# Shaping a nanobody against a Rhodococcus integration host factor

A leucine in a loop between two helices marks this site, offering a hydrophobic surface among polar and charged neighbours. It belongs to the target, an actinobacterial-type integration host factor from an unclassified Rhodococcus, of which the sequence here may be one domain.

Target sequence: MADVPALTSEERAEAWAKAAAIRKARRDILLAVQTGQLTVSDVLEHAETNAIVSKTWVSALMKALPGADAVWASQILKELSIADNQRIGGLSAKQRQDLLGITTRRWDRGG

Starting nanobody (VHH) sequence: QVQLVESGGGSVQAGGSLRLSCAASGYTDFIGVMGWFRQAPGKEREGVAALIVLSNRTYYADSVKGRFTVSLDNAKNTVYLQMNSLKPEDTALYYCAASDSFQVDYSGVGDYAYWGQGTQVTVSA

Numbering runs sequentially along each chain, without an antibody scheme. All structures and outcomes come from a structure prediction model, and none has been tested experimentally.

At the start, the binder's CDR1 meets target K18, A21 and the stretch from N50 to I52. CDR2 lies against target I29, Q37, D42, H46 and the loop leucine, L38. CDR3 follows the target helix from K24 to A32 and reaches Q37 and L38. Each design is built on, and compared with, the best so far, called the template.

## 1. F102→Y

With F102→Y in CDR3, predicted binding is essentially unchanged. The phenylalanine rests against target D28, I29, A32 and L38. Tyrosine keeps the contacts with I29, A32 and L38, loses the one with D28, and gains a backbone hydrogen bond with target Q37. Either ring seems to suit this largely hydrophobic patch. The starting design remains the template.

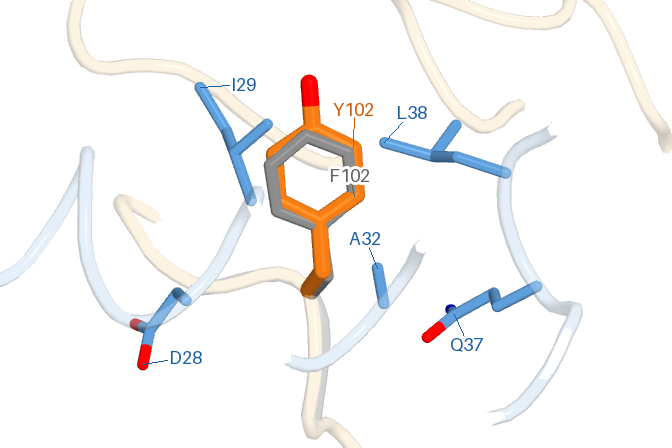
F102→Y beside target D28, I29, A32, Q37 and L38, with the old side chain in gray, the new one in orange and target residues in blue. Dashes in these pictures mark polar contacts in a single prediction; some don't hold up in repeat predictions, and the text doesn't count them.

## 2. F30→Y + S55→T

F30→Y + S55→T is predicted to bind far worse. In the template, F30 of CDR1 lies on target A21, and S55 of CDR2 on target D42. The replacements add just a hydroxyl and a methyl group, yet the model no longer places the binder reliably. Either spot may be short of room, but the pair cannot be separated, and neither is kept.

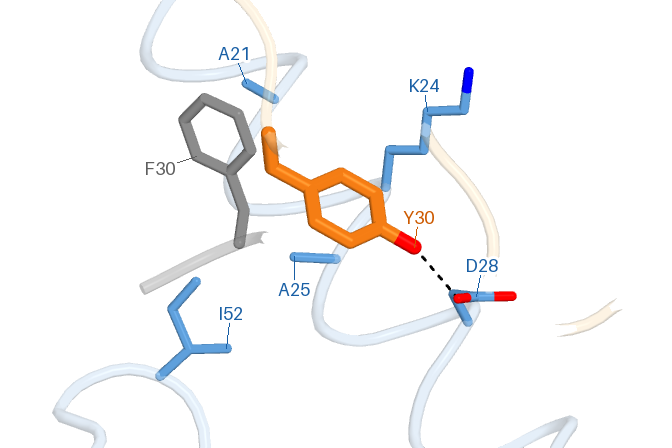
F30→Y with target A21, K24, A25, D28 and I52.

## 3. L54→K

L54→K in CDR2 brings a large predicted loss. The leucine nestles against target I29, L38 and H46, whereas the lysine variant has no dependable bound arrangement. A likely reason is that a charged amine is costly to bury among hydrophobic side chains. The template keeps L54.

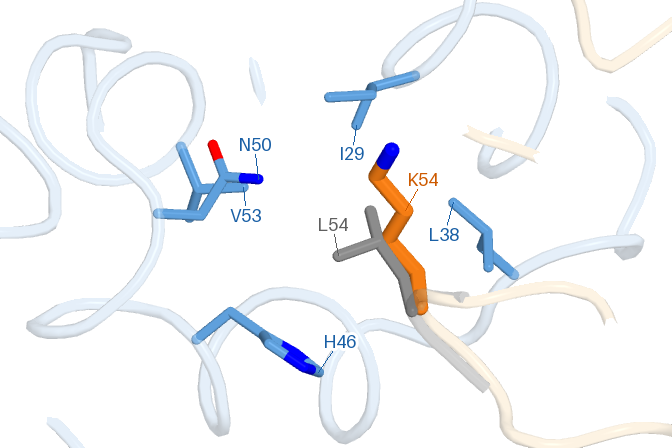
L54→K, with the variant laid onto the earlier design's pose, near target I29, L38, H46, N50 and V53.

## 4. F30→A + F102→Y

For F30→A + F102→Y, computed binding goes up. In CDR1, the ring that lay on target A21 gives way to a methyl group that only grazes target A25 and I52. In CDR3, Y102 covers target D28, I29, A32 and L38 and makes the backbone hydrogen bond with Q37.

Since F102→Y alone was neutral, the gain probably comes from F30→A, by itself or in concert with the tyrosine. A smaller residue may let CDR1 settle more comfortably against the target. Both replacements enter the template.

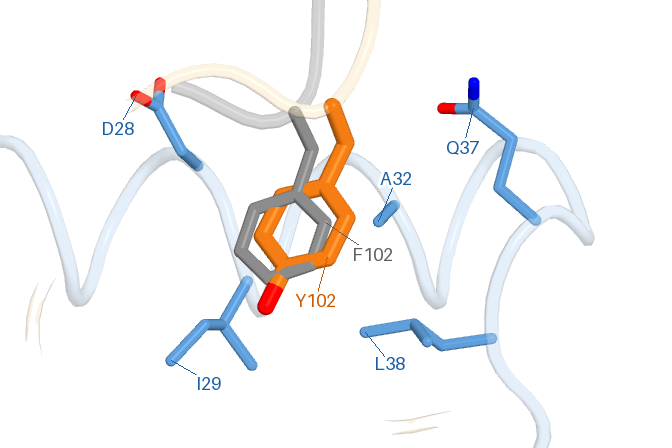
F102→Y among target D28, I29, A32, Q37 and L38.

## 5. D29→E + D100→T + S101→G + Y102→E

The predicted effect of D29→E + D100→T + S101→G + Y102→E is negative. In CDR1, E29 retains the backbone hydrogen bond with target N50, but loses the aspartate's packing on N50, A51 and I52 and its hydrogen bond to the A51 backbone.

In CDR3, T100 gives up the salt bridge and backbone hydrogen bond with target K24, and G101, like the serine, makes only faint contact. E102 lies where the tyrosine did but lacks the bond with target Q37. It also puts a negative charge beside target D28 and a hydrophobic patch, a plausible cost, though no single replacement can be blamed. The template is unchanged.

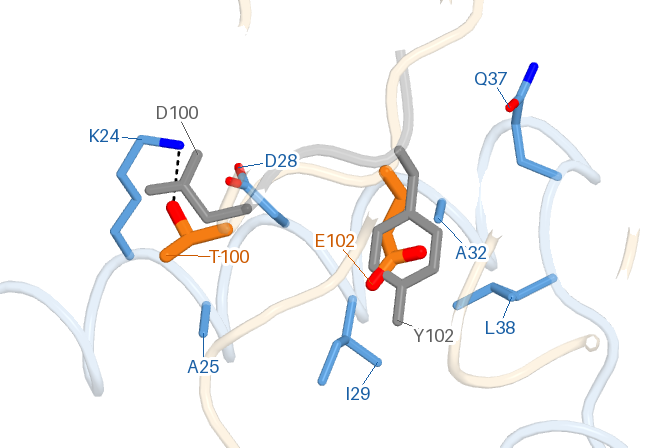
Y102→E and D100→T with target K24, A25, D28, I29, A32, Q37 and L38.

## 6. D100→L

Predicted binding is improved by D100→L in CDR3. The aspartate forms a salt bridge and a backbone hydrogen bond with target K24, while the leucine has neither and merely brushes target D28. The contacts do not explain the gain. Exposed salt bridges are often worth little, and removing a negative charge near D28 may help. L100 is carried forward.

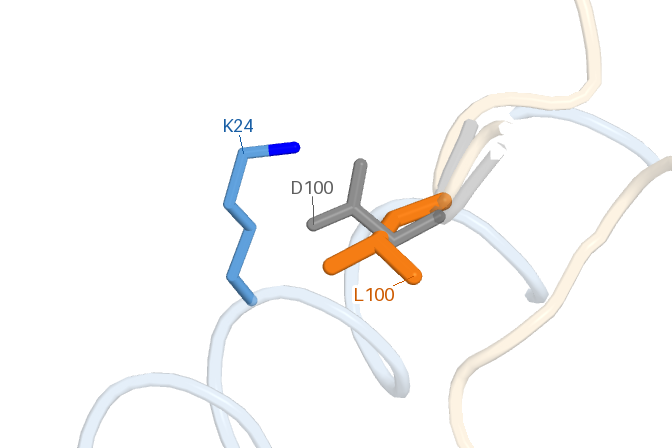
D100→L near target K24.

## 7. M34→L + V53→T + Y106→W + G108→R

M34→L + V53→T + Y106→W + G108→R yields a predicted gain. Binder positions 34 in CDR1 and 108 in CDR3 have no lasting target contact before or after. At binder position 53 in CDR2, valine and threonine both just reach target H46. In CDR3, W106 loses the tyrosine's hydrogen bond to target Q37.

No new contact accounts for the result. The replacements may support the shape of the loops, but none can be credited individually. All four join the template.

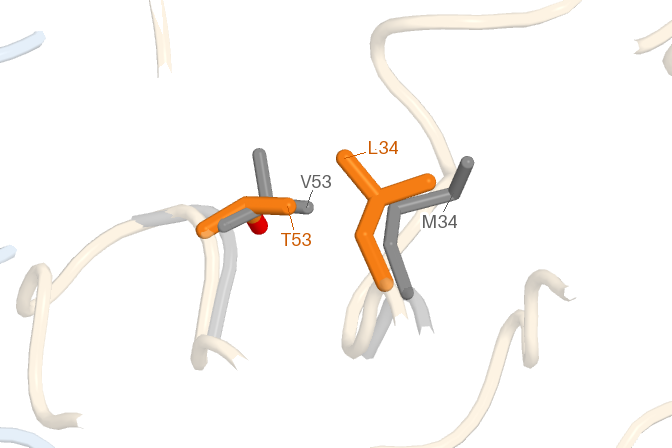
V53→T and M34→L, with no target residue close enough to be drawn.

## 8. L54→I

Computed binding goes down with L54→I in CDR2. Isoleucine preserves the leucine's packing on target I29, L38 and H46 and its backbone hydrogen bond with H46. It even adds contact with target D42, while binder N74 comes to rest on target T49.

Extra contacts therefore need not mean a better fit. Isoleucine branches closer to the backbone than leucine, which may shift how the loop sits. Together with the lysine result, this suggests that both shape and hydrophobicity matter here. L54 stays.

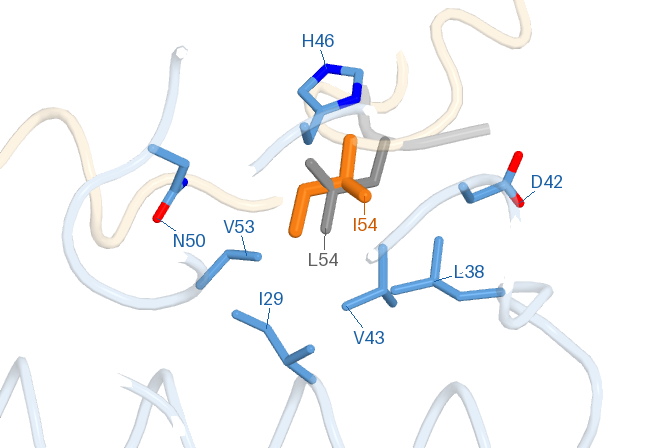
L54→I surrounded by target I29, L38, D42, V43, H46, N50 and V53.

## 9. S55→P

S55→P in CDR2 has a strongly negative predicted effect. Serine sits against target D42, but with proline the binder's placement becomes uncertain. Proline removes the hydroxyl and the backbone NH and restricts the chain, so it may distort the turn that presents neighbouring L54. The template retains serine.

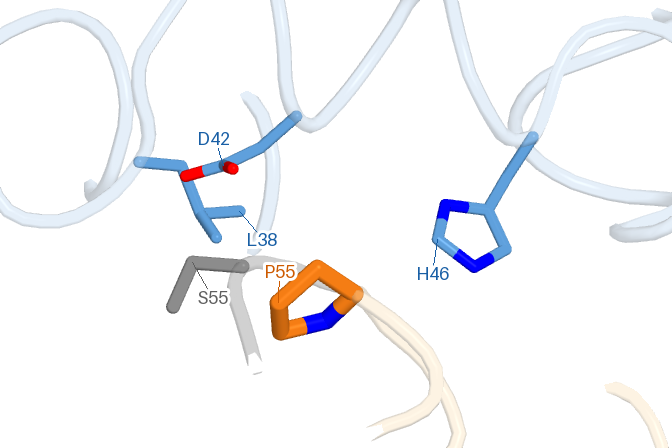
S55→P near target L38, D42 and H46.

## 10. A30→N + S101→R

Predicted binding is reduced by A30→N + S101→R. In CDR1, N30 presses on target A25, which alanine only grazed, and binder D29 loses its packing on target I52. In CDR3, R101 skims target K24 and D28 without forming a salt bridge, adding little to the serine's light touch on D28.

The larger residue at position 30 may nudge D29 out of place, although the arginine could also be responsible. Neither is adopted.

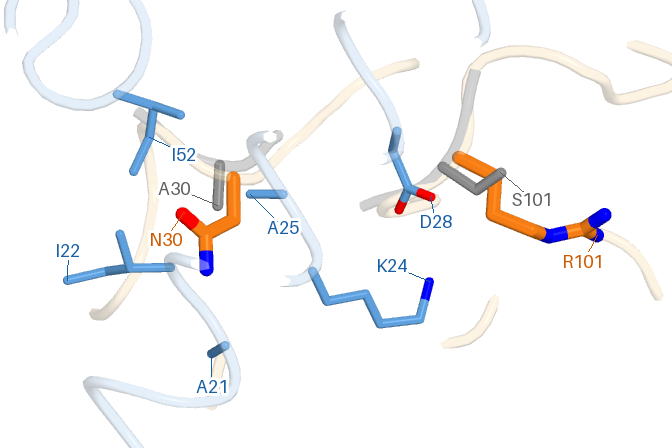
A30→N and S101→R with target A21, I22, K24, A25, D28 and I52.

## 11. D29→F + L54→F + Y102→L + Q103→E

D29→F + L54→F + Y102→L + Q103→E causes a large predicted loss, and the model finds no convincing complex. All three CDRs are disturbed. Bulky rings replace D29, which bonds to the target's N50 and A51, and L54, which fits against target I29, L38 and H46. Position 102 loses its ring. Q103, which lies on target L31 and hydrogen-bonds to Q37, becomes charged. Any of these could contribute, and the template stands.

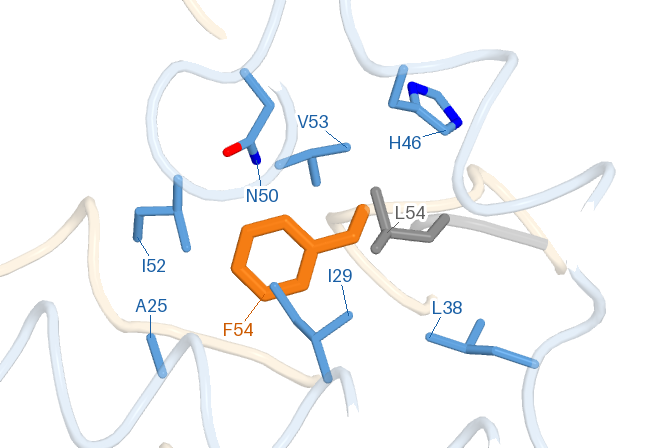
L54→F with target A25, I29, L38, H46, N50, I52 and V53.

## 12. D29→R + A30→W

With D29→R + A30→W in CDR1, computed binding drops sharply. The template holds the compact D29 against target N50 to I52, with A30 just reaching target A25 and I52. The variant gives no trustworthy placement. Two much larger side chains may crowd this contact, and the charge at position 29 is also reversed. Both are discarded.

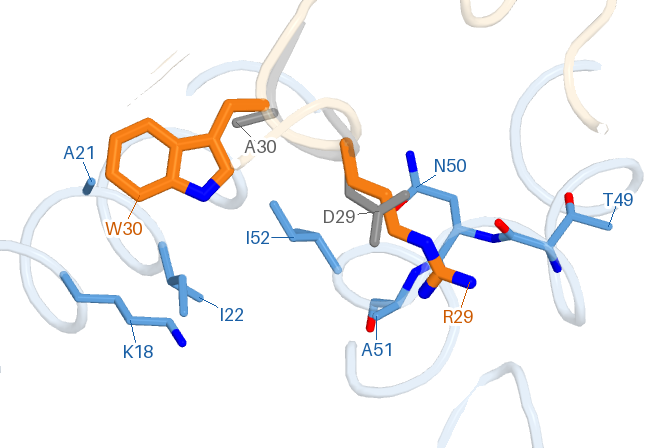
D29→R and A30→W, with the variant laid onto the earlier design's pose, near target K18, A21, I22, T49, N50, A51 and I52.

## 13. L54→V + S55→T + L100→S + Y102→F

L54→V + S55→T + L100→S + Y102→F is predicted to bind much worse, with no well-defined binding position. Phenylalanine at 102 was comparable to tyrosine earlier, and L100 has only marginal contact with target D28. Suspicion thus leans toward CDR2, where two residues branched near the backbone now occupy the positions facing target I29, L38, H46 and D42. That remains an inference, and nothing is carried forward.

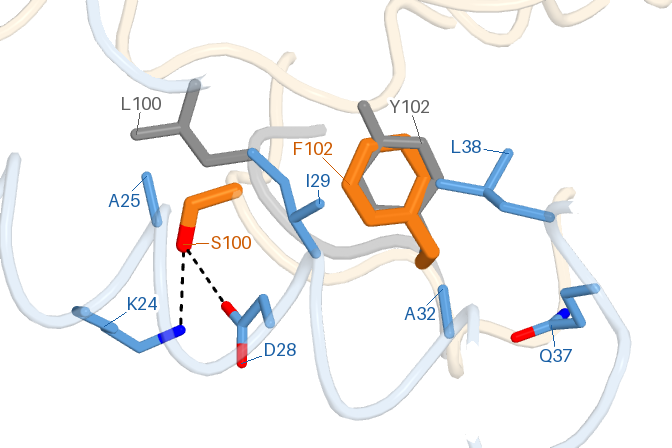
Y102→F and L100→S with target K24, A25, D28, I29, A32, Q37 and L38.

## 14. T53→K + L54→I + S101→I + Y102→W

For T53→K + L54→I + S101→I + Y102→W, predicted binding is greatly reduced, and the model cannot settle on a complex. L54→I was already unfavourable alone, but less so, which suggests the others add to the loss. Binder T53 and S101, lightly touching target H46 and D28 respectively, both grow. Tryptophan may also be too broad for the patch at target I29, A32 and L38. The template stays as it is.

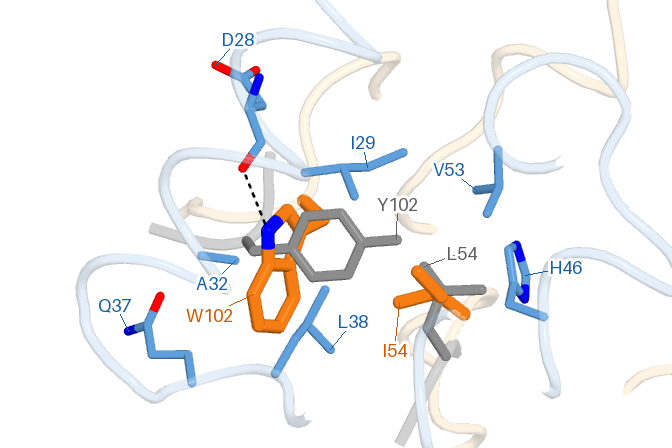
Y102→W and L54→I with target D28, I29, A32, Q37, L38, H46 and V53.

## 15. I52→M + L54→I + S55→K + L100→V

The predicted effect of I52→M + L54→I + S55→K + L100→V is strongly negative. In the template, binder I52 in CDR2 and L100 in CDR3 make only glancing contact with target L38 and D28, respectively. Lysine at 55 could in principle pair with target D42, but no reliable structure emerges to support that. Three changes in CDR2, including the unfavourable isoleucine, may disrupt its fit. None is retained.

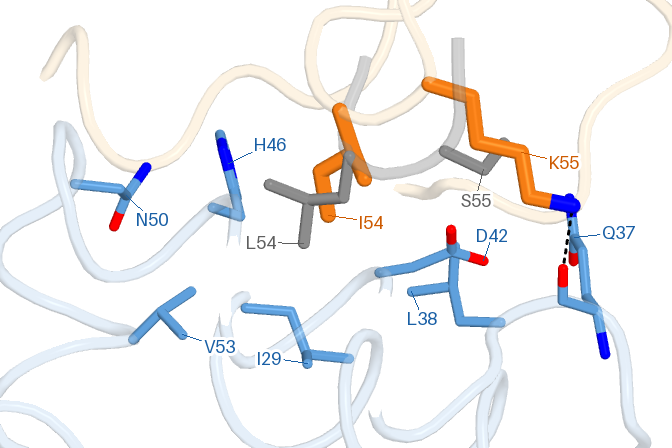
L54→I and S55→K with target I29, Q37, L38, D42, H46, N50 and V53.

## 16. G110→S

G110→S in CDR3 leaves computed binding about the same. Neither residue makes sustained contact with the target, and the loop appears to tolerate a small side chain here. The template keeps glycine.

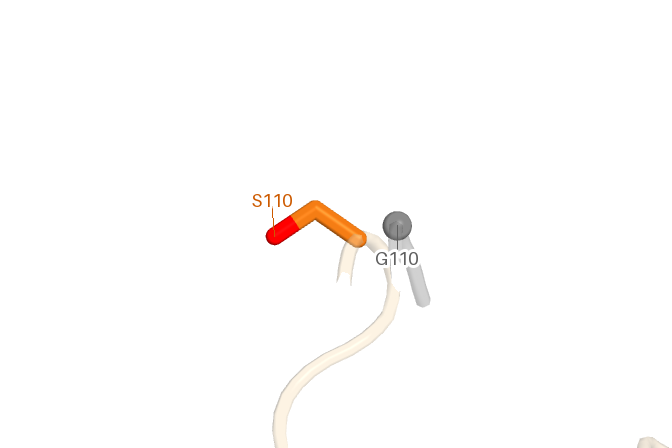
G110→S, with no target residue near enough to be drawn.

## The resulting nanobody

The best overall is design 7, carrying F30→A + M34→L + V53→T + D100→L + F102→Y + Y106→W + G108→R. It is predicted to bind far better than the start, although the modelled interface is only moderately certain.

Final sequence: QVQLVESGGGSVQAGGSLRLSCAASGYTDAIGVLGWFRQAPGKEREGVAALITLSNRTYYADSVKGRFTVSLDNAKNTVYLQMNSLKPEDTALYYCAASLSYQVDWSRVGDYAYWGQGTQVTVSA

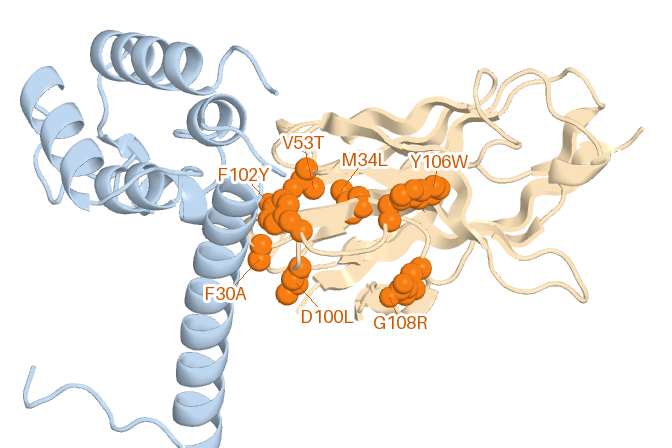
The whole final complex, with the target in pale blue, the binder in pale orange and side chains that differ from the start as orange spheres.

## What this target wants from a binder

The predictions favor two anchors around target I29 and L38. One is leucine at binder position 54, which also meets target H46. The other is tyrosine or phenylalanine at 102, which also covers target D28 and A32. Beside them, the favored design keeps a small serine at 55 against target D42, and a neutral glutamine at 103 on target L31 and Q37.

In CDR1, it keeps Y27 on target K18 and A21, and the short, polar D29 against target N50 to I52, with a small alanine at 30. Positions 27, 29 and 103 were never varied alone, so their requirements are less certain. At 100, leucine is favored over aspartate despite the lost salt bridge.

The predictions argue most directly against lysine or isoleucine at 54 and proline at 55. Combined replacements also suggest avoiding bulk at 29, 30 and 55, and a negative charge at 102. Overall, they favor preserving the fit of the anchors while adjusting the residues around them.